Student: The target is an MmcQ/YjbR family DNA-binding protein from Bacillota: MNKKELAAHCLTQTGAREDYPFGPDPLVMKVASKMFALISDEGGFDNIALKCEPETAYLLRQQYAAVKPGYHLNKQHWNTVVMDGTVPDEEIRAMIDHSYALVARKLTRAEKQSLGL

The starting antibody Fv is: VH: EVQLVQSGAEVKKPGSSVKVSCKASGGDLSIYFVSWVRQAPGQGLEWMGGILVLFNEINYAQKFQGRVTITADESTSTAYMELSSLRSEDTAVYYCAREDFIDGQYDSWGQGTLVTVSS VL: NFMLTQPHSVSESPGKTVTISCTRSSGSIDEGYLYWYQQRPGSAPTTVIYRYDKRPSGVPDRFSGSIDSSSNSASLTISGLKTEDEADYYCQSESRYGNDRVFGGGTKLTVL

Folding the sequences together gives this model.
């Protein structure tokens, strides 16, 4: 998947939107005030930082060389997935869905109500 | 030019807590990672933790996990650090520093807040 | 976590060149960006080098940074040494697998 495809999948999530607080790169995917994905380009590859359960995050890093600790983020809770073709697209989409779910679960009651969640 | 203005010096008893504020003037904190760094008398710099203010993403140094609480109020451009269960070895100058999230450069440091822990 | 080891003190005469080392105990020196801070007595630190070798605006070009993968270390070099350069200098880098930002122990530079 490339940056455009990653962003398109992120935008399928309820209340998801793009934001550019740092300029055109990195691209931030938000639900309410919270980030659930960070999409950037580094080393000739697109990559996406995603929130994950700590134990699952560790196991994914062992399974895939392309799955790395989230740079500048909490490394127990964030992975960076490099789009080098080694992680199946279906699994990348599942990681995006999981990140969104973790972040959306922690929204305030007012935020959830505002978004119809 | 942004200035980080910290709350004044404090004298605390062992076992109590301290909360230090860090307010941005001439700029904001919203898109920055705000770090807290302390320095005991005659000692080096020690990172305590920080917050990516816009997203409320908080990292604590492993040494301080469970004793430090970092928060921010984006509307007032103010970050806070609270250290609990104070001991004499917590006597230090506490700095806040604003870090550019992309390049990691600290572009401003607060003036420091002396916290003295004595009985 | 890893440690960053610096010499405790260095001294040199005005006009000369000094190099301050910063050695990483585990993991590679190039895994996370490395920074150098200057702290004069009674003052907050200021950045003199960011991202290994870059100077913030206002920092003289006589300050330079480098890394050496073979020795797993970084160096701050100050040429044309001035008495105003007398300060404590700290390197700092990021943990690869933890969240910690790690400072070196600091180096006192004396200009004699």
């Amino acid at each position: 998947m490339n940056k455009k495809e990653l962003a398109a999948h992120c935008l399928t999530q309820t209340g998801a939107r793009e934001d550019y607080p740092f300029g055109p790169d990195p691209l931030v995917m938000k639900v309410a005030s919270k980030m659930f994905a960070l999409i950037s380009d580094e080393g000739g590859f697109d990559n996406i930082a995603l929130k994950c359960e700590p134990e699952t995050a560790y196991l994914l890093r062992q399974q895939y060389a392309a799955v790395k600790p989230g740079y500048h983020l909490n490394k127990q809770h964030w992975n960076t997935v490099v789009m080098d073709g080694t992680v199946p697209d279906e699994e990348i989409r599942a990681m995006i869905d999981h990140s969104y779910a973790l972040v959306a679960r922690k929204l305030t009651r007012a935020e959830k109500q505002s978004l119809g969640l | 030019e942004v200035q980080l203005v910290q709350s004044g010096a404090e004298v605390k008893k062992p076992g109590s807590s301290v909360k230090v504020s860090c307010k941005a003037s001439g700029g904001d904190l919203s898109i920055y990672f705000v770090s807290w760094v302390r320095q005991a008398p005659g000692q080096g710099l020690e990172w305590m933790g920080g917050i990516l203010v816009l997203f409320n993403e908080i990292n604590y140094a492993q040494k301080f996990q469970g004793r430090v609480t970092i928060t921010a109020d984006e509307s007032t451009s103010t970050a806070y650090m609270e250290l609990s269960s104070l001991r004499s070895e917590d006597t230090a100058v506490y700095y806040c520093a604003r870090e550019d999230f992309i390049d990691g450069q600290y572009d401003s440091w607060g003036q420091g807040t002396l916290v003295t822990v004595s009985s | 976590n890893f440690m960053l080891t610096q010499p405790h003190s260095v001294s040199e005469s005005p006009g000369k060149t000094v190099t301050i080392s910063c050695t990483r105990s585990s993991g590679s020196i190039d895994e996370g960006y490395l920074y150098w801070y200057q702290q004069r007595p009674g003052s907050a630190p200021t950045t003199v080098i960011y991202r290994y070798d870059k100077r913030p605006s206002g920092v003289p070009d006589r300050f330079s940074g480098s890394i050496d993968s073979s020795s797993n270390s970084a160096s701050l070099t100050i040429s044309g040494l001035k008495t105003e350069d007398e300060a404590d200098y700290y390197c700092q880098s990021e943990s690869r697998y933890g969240n910690d930002r790690v400072f070196g122990g600091g180096t006192k530079l004396t200009v004699l």

Where do they meet?

Tutor: The heavy chain (HC) covers target loop residues P21, F22 and P26 and strand residues V28, K30, M35 and W78. Both it and the light chain (LC) reach the target stretch from P69 to Q76. Numbering runs sequentially along each chain. Nothing here is measured: structures and binding effects alike are computed predictions.

Student: What does the substitution HC I102→L do?

Tutor: This CDR-H3 isoleucine rests against target F22 and P26. The candidate comes out about level in the prediction, so the start remains the running best. Leucine keeps P26 but leaves F22. Elsewhere, LC Y35 gains a hydrogen bond to target Y71 and LC Y97 loses target P69, so the changes may offset each other.

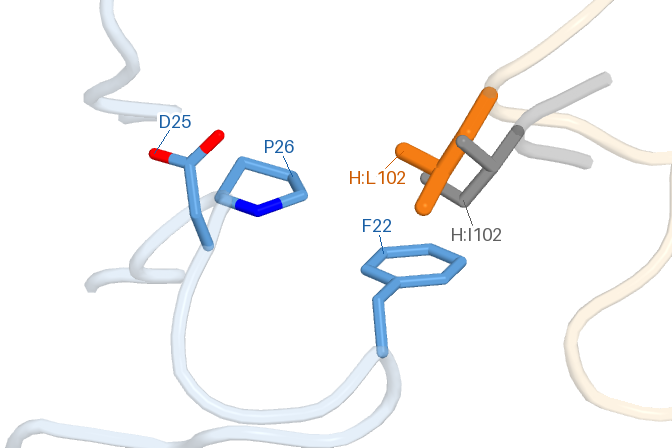
HC I102→L is shown with the old side chain in gray, the new in orange, and target F22, D25 and P26 in blue. Only one of the repeated predictions is pictured each time, with dashes for its possible hydrogen bonds; some don't hold up in repeat predictions, and the text doesn't count them.

Student: And HC I31→L / LC Y97→D?

Tutor: HC I31 in CDR-H1 touches target F22, and LC Y97 in CDR-L3 touches target P69. The prediction puts this pair far behind, with no reliable placement on the target. Trading a ring for a charge beside proline may be costly, but neither substitution is tested alone.

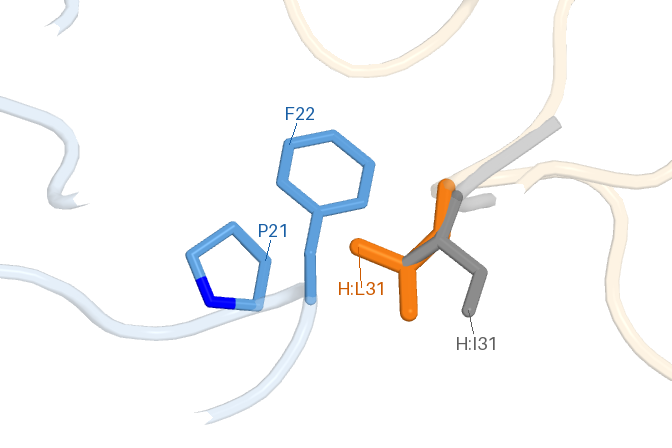
HC I31→L is overlaid on the earlier design's pose, beside target P21 and F22.

Student: What about HC F55→L / HC F101→L?

Tutor: HC F55 in CDR-H2 lies against target F22, V28, K30 and M35, while HC F101 in CDR-H3 meets target F22 and H72. This candidate comes out far behind, and its binding position is uncertain. Leucine probably cannot fill the space of one or both rings.

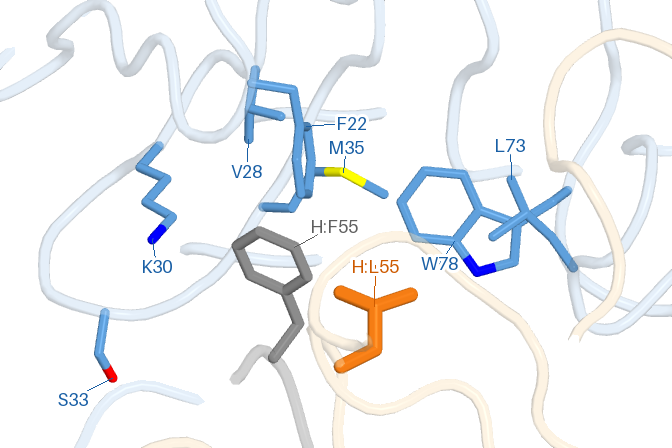
HC F55→L is shown among target F22, V28, K30 and M35.

Student: How does LC G98→T fare?

Tutor: This CDR-L3 glycine only grazes target K75. Threonine comes out ahead in the prediction and joins the running best. It too only grazes K75, although LC R51 gains a hydrogen bond to target Y71. Local contacts don't explain the gain; threonine may make the loop less flexible.

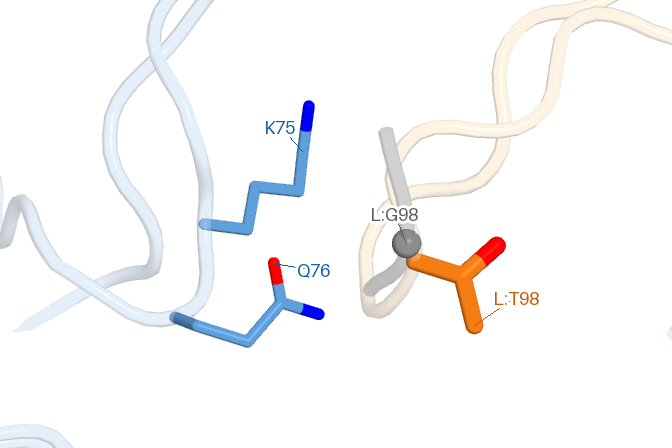
LC G98→T appears beside target K75 and Q76.

Student: What happens with HC F101→Y?

Tutor: The phenylalanine now contacts target F22, L38 and H72, and its backbone hydrogen-bonds to H72. Tyrosine falls behind in the prediction. It keeps those contacts and adds a bond to the target Y71 backbone. HC N59 also gains one to the target L73 backbone, but LC N99 loses its bond to target Q76. Accommodating the hydroxyl may cost more than the added bonds return.

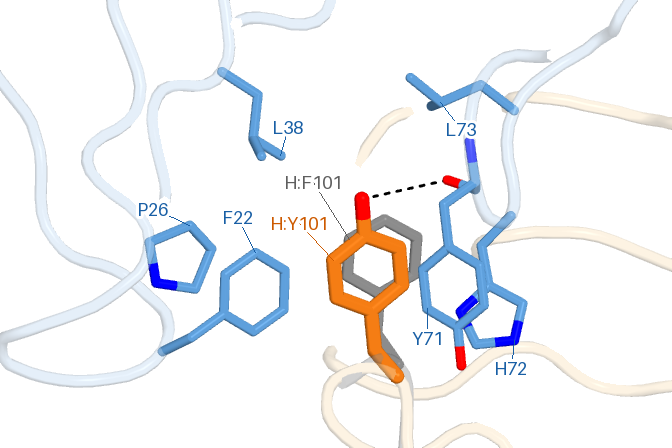
HC F101→Y is shown with target F22, L38, Y71 and H72.

Student: And LC R96→Y?

Tutor: This CDR-L3 arginine lies against target K68, putting two positive charges together. The candidate comes out ahead and becomes the running best. Tyrosine rests on target P69, and the backbones of LC S95 and T98 gain hydrogen bonds to target K75, though LC R51 loses its bond to target Y71. Replacing repulsion with ring packing probably helps.

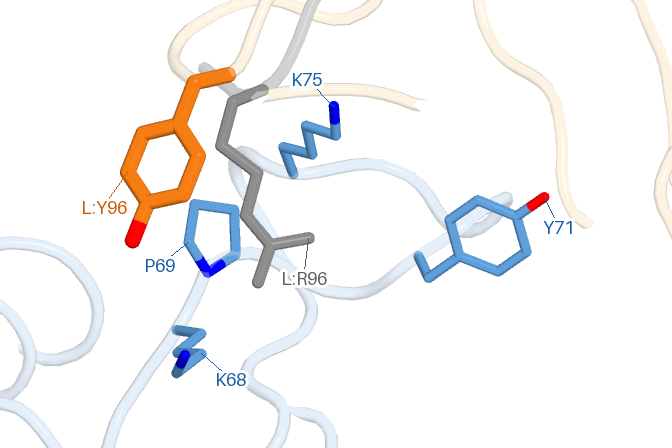
LC R96→Y appears near target K68, P69, Y71 and K75.

Student: What does LC N99→H do?

Tutor: This CDR-L3 asparagine touches target N74 and hydrogen-bonds to target Q76 and the K75 backbone. Histidine lands far behind in the prediction. It merely leans on K75, while bonds from HC I58 and N59 to target N74, and from LC E94 to target H72, disappear. The small amide seems to fit a polar network that the ring disrupts.

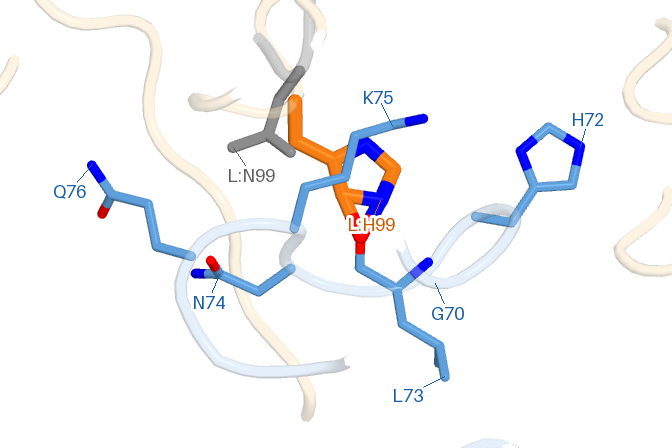
LC N99→H is shown with target H72, N74, K75 and Q76.

Student: How about HC I31→M / LC N99→L?

Tutor: HC I31 contacts target F22, and LC N99 engages target N74, K75 and Q76. The pair comes out far behind, without a dependable modelled complex. Leucine cannot make the amide's hydrogen bonds, which fits the histidine result, but methionine may contribute too.

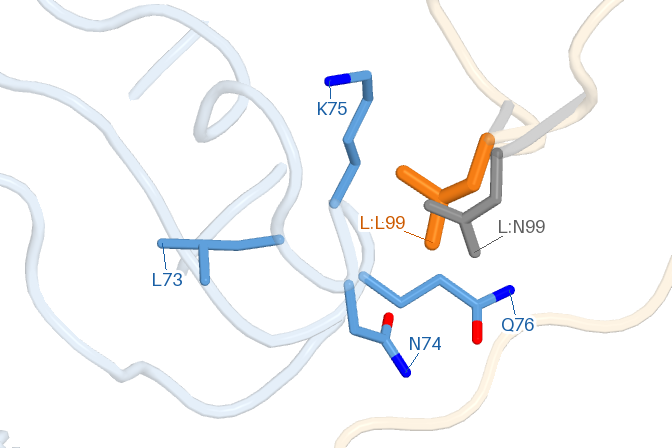
LC N99→L appears beside target L73, N74, K75 and Q76.

Student: And HC I31→F / HC F101→T?

Tutor: Both original residues touch target F22, and HC F101 also reaches target H72 and L73. In the prediction this candidate trails far behind, with no trustworthy arrangement to inspect. Threonine may leave a cavity, the new ring may crowd its neighbours, or both.

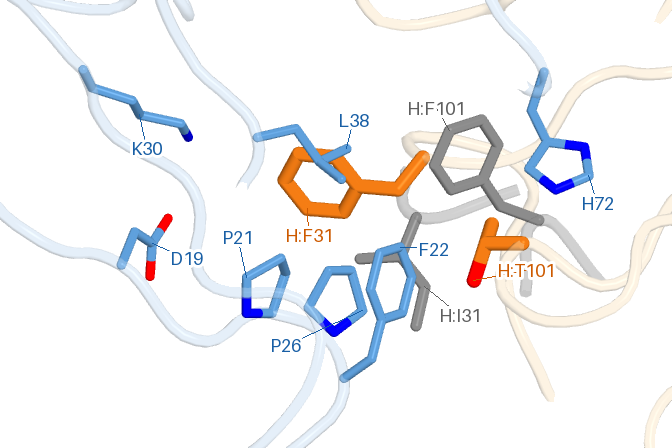
HC I31→F / HC F101→T is shown around target P21, F22, L38 and H72.

Student: What about LC R101→N?

Tutor: This CDR-L3 arginine hydrogen-bonds to target H72 in the starting design but only brushes it in the running best. Asparagine comes out far behind. It makes no lasting target contact, and LC S95 and T98 lose their backbone bonds to target K75. Arginine may therefore support the loop's shape.

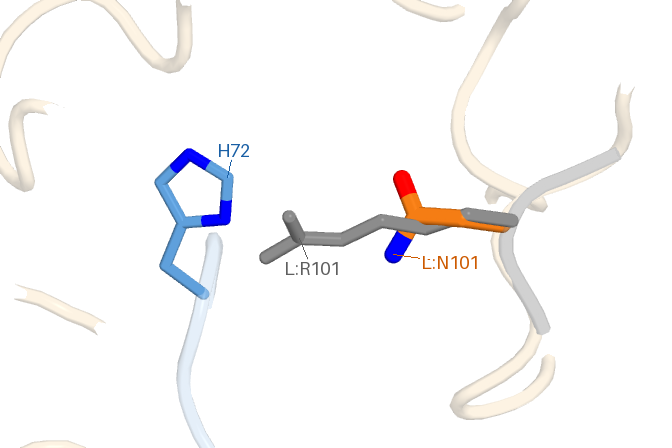
LC R101→N appears beside target H72.

Student: How does HC N59→F fare?

Tutor: This CDR-H2 asparagine sits against target N74 and hydrogen-bonds to its backbone. The prediction places phenylalanine far behind. It still touches N74, without the bond. LC E94 gains a salt bridge to target K75, and LC N99 a bond to the target L73 backbone. However, HC F55 loses packing against target F22 and K30, as does HC E57 against target W78. The bulky ring probably displaces CDR-H2.

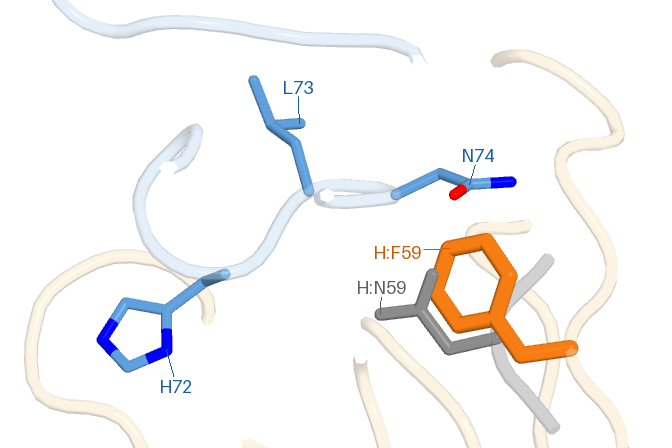
HC N59→F is shown with target H72, L73 and N74.

Student: What happens with LC T98→W / LC R101→L?

Tutor: LC T98 bonds through its backbone to target K75, and LC R101 skims target H72. This candidate comes out behind. Tryptophan hardly reaches K75, and leucine has no consistent target contact. HC F55 also loses target K30, and the bonds from HC I58 to target N74 and LC E94 to target H72 go. Removing the arginine may again unsettle the loop, though tryptophan's share is unclear.

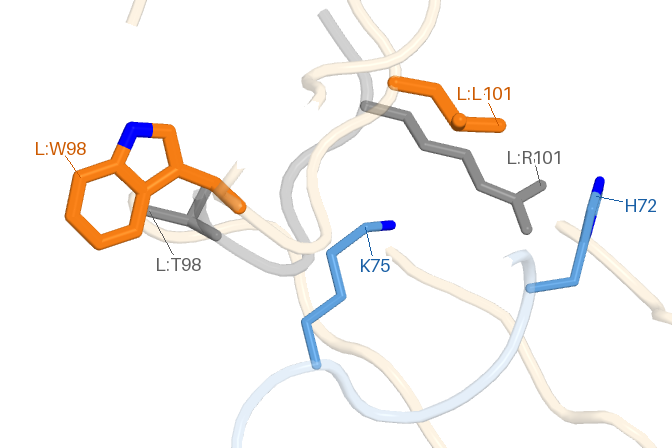
LC T98→W / LC R101→L appears near target H72 and K75.

Student: And HC G104→Y / LC Y96→W?

Tutor: HC G104 in CDR-H3 has marginal contact with target H72, and LC Y96 rests on target P69. The pair falls far behind in the prediction, and no convincing placement emerges. Both substitutions add bulk, so crowding at either position is plausible.

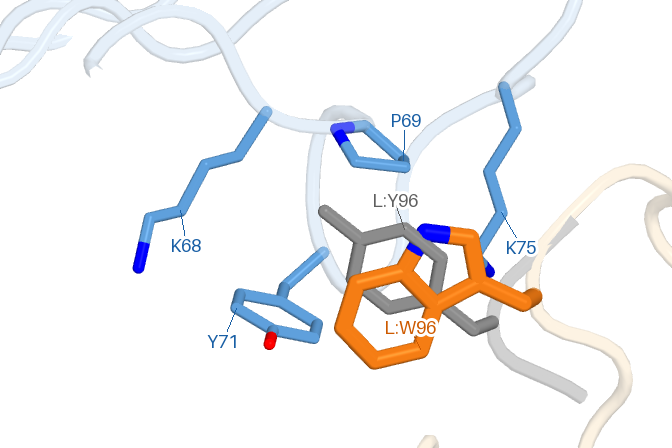
LC Y96→W is shown with target K68, P69, Y71 and K75.

Student: What about HC F33→I / HC L54→I?

Tutor: HC F33 in CDR-H1 just brushes target H72, and HC L54 in CDR-H2 sits on target P21. This candidate comes out far ahead in the prediction and becomes the running best. The isoleucines themselves touch little: HC I33 grazes target H72, and HC I54 grazes target P21 and F22. Nearby, HC L52 now meets target F22, HC E57 meets target M35, and HC N59 adds a hydrogen bond to target N74, while HC I58 loses its own. The pair may let neighbouring residues settle closer, but neither substitution can take the credit alone.

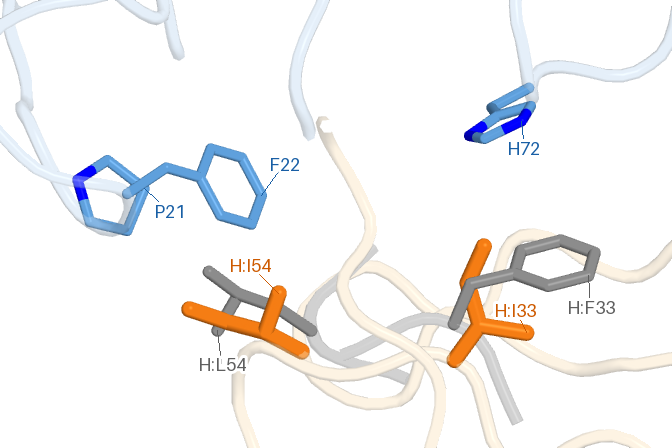
HC F33→I / HC L54→I appears beside target P21, F22 and H72.

Student: Which design is best overall?

Tutor: The one carrying HC F33→I / HC L54→I / LC R96→Y / LC G98→T. It comes out far ahead of the start in the prediction, with a confidently modelled interface. Its sequence is: VH: EVQLVQSGAEVKKPGSSVKVSCKASGGDLSIYIVSWVRQAPGQGLEWMGGILVIFNEINYAQKFQGRVTITADESTSTAYMELSSLRSEDTAVYYCAREDFIDGQYDSWGQGTLVTVSS VL: NFMLTQPHSVSESPGKTVTISCTRSSGSIDEGYLYWYQQRPGSAPTTVIYRYDKRPSGVPDRFSGSIDSSSNSASLTISGLKTEDEADYYCQSESYYTNDRVFGGGTKLTVL

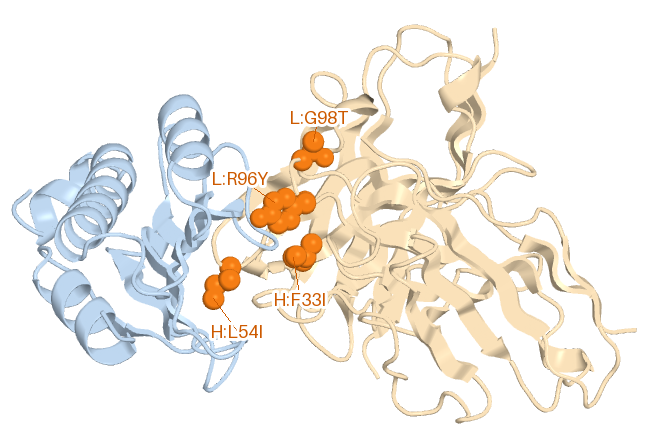
The whole final complex shows the target in pale blue and the binder in pale orange, with side chains that differ from the start as orange spheres.

Student: So what does this target want from a binder?

Tutor: The predictions favor a nonpolar cluster around target F22, with phenylalanines at HC 55 and 101 and aliphatic support from HC I31, L52 and I102, where leucine also serves at 102. Isoleucines at HC 33 and 54 are favored as a pair, and HC E57 meets target M35 and W78.

Along target N74 to Q76, they favor small hydrogen-bonding amides at HC 59 and LC 99, with threonine at LC 98 and arginine at LC 101 probably supporting the loop. Near target K68 and P69, they prefer tyrosine at LC 96 to a positive charge.

They argue against enlarging those amides, adding a hydroxyl to HC F101, shrinking both central rings, or replacing LC R101 just because it makes little direct contact.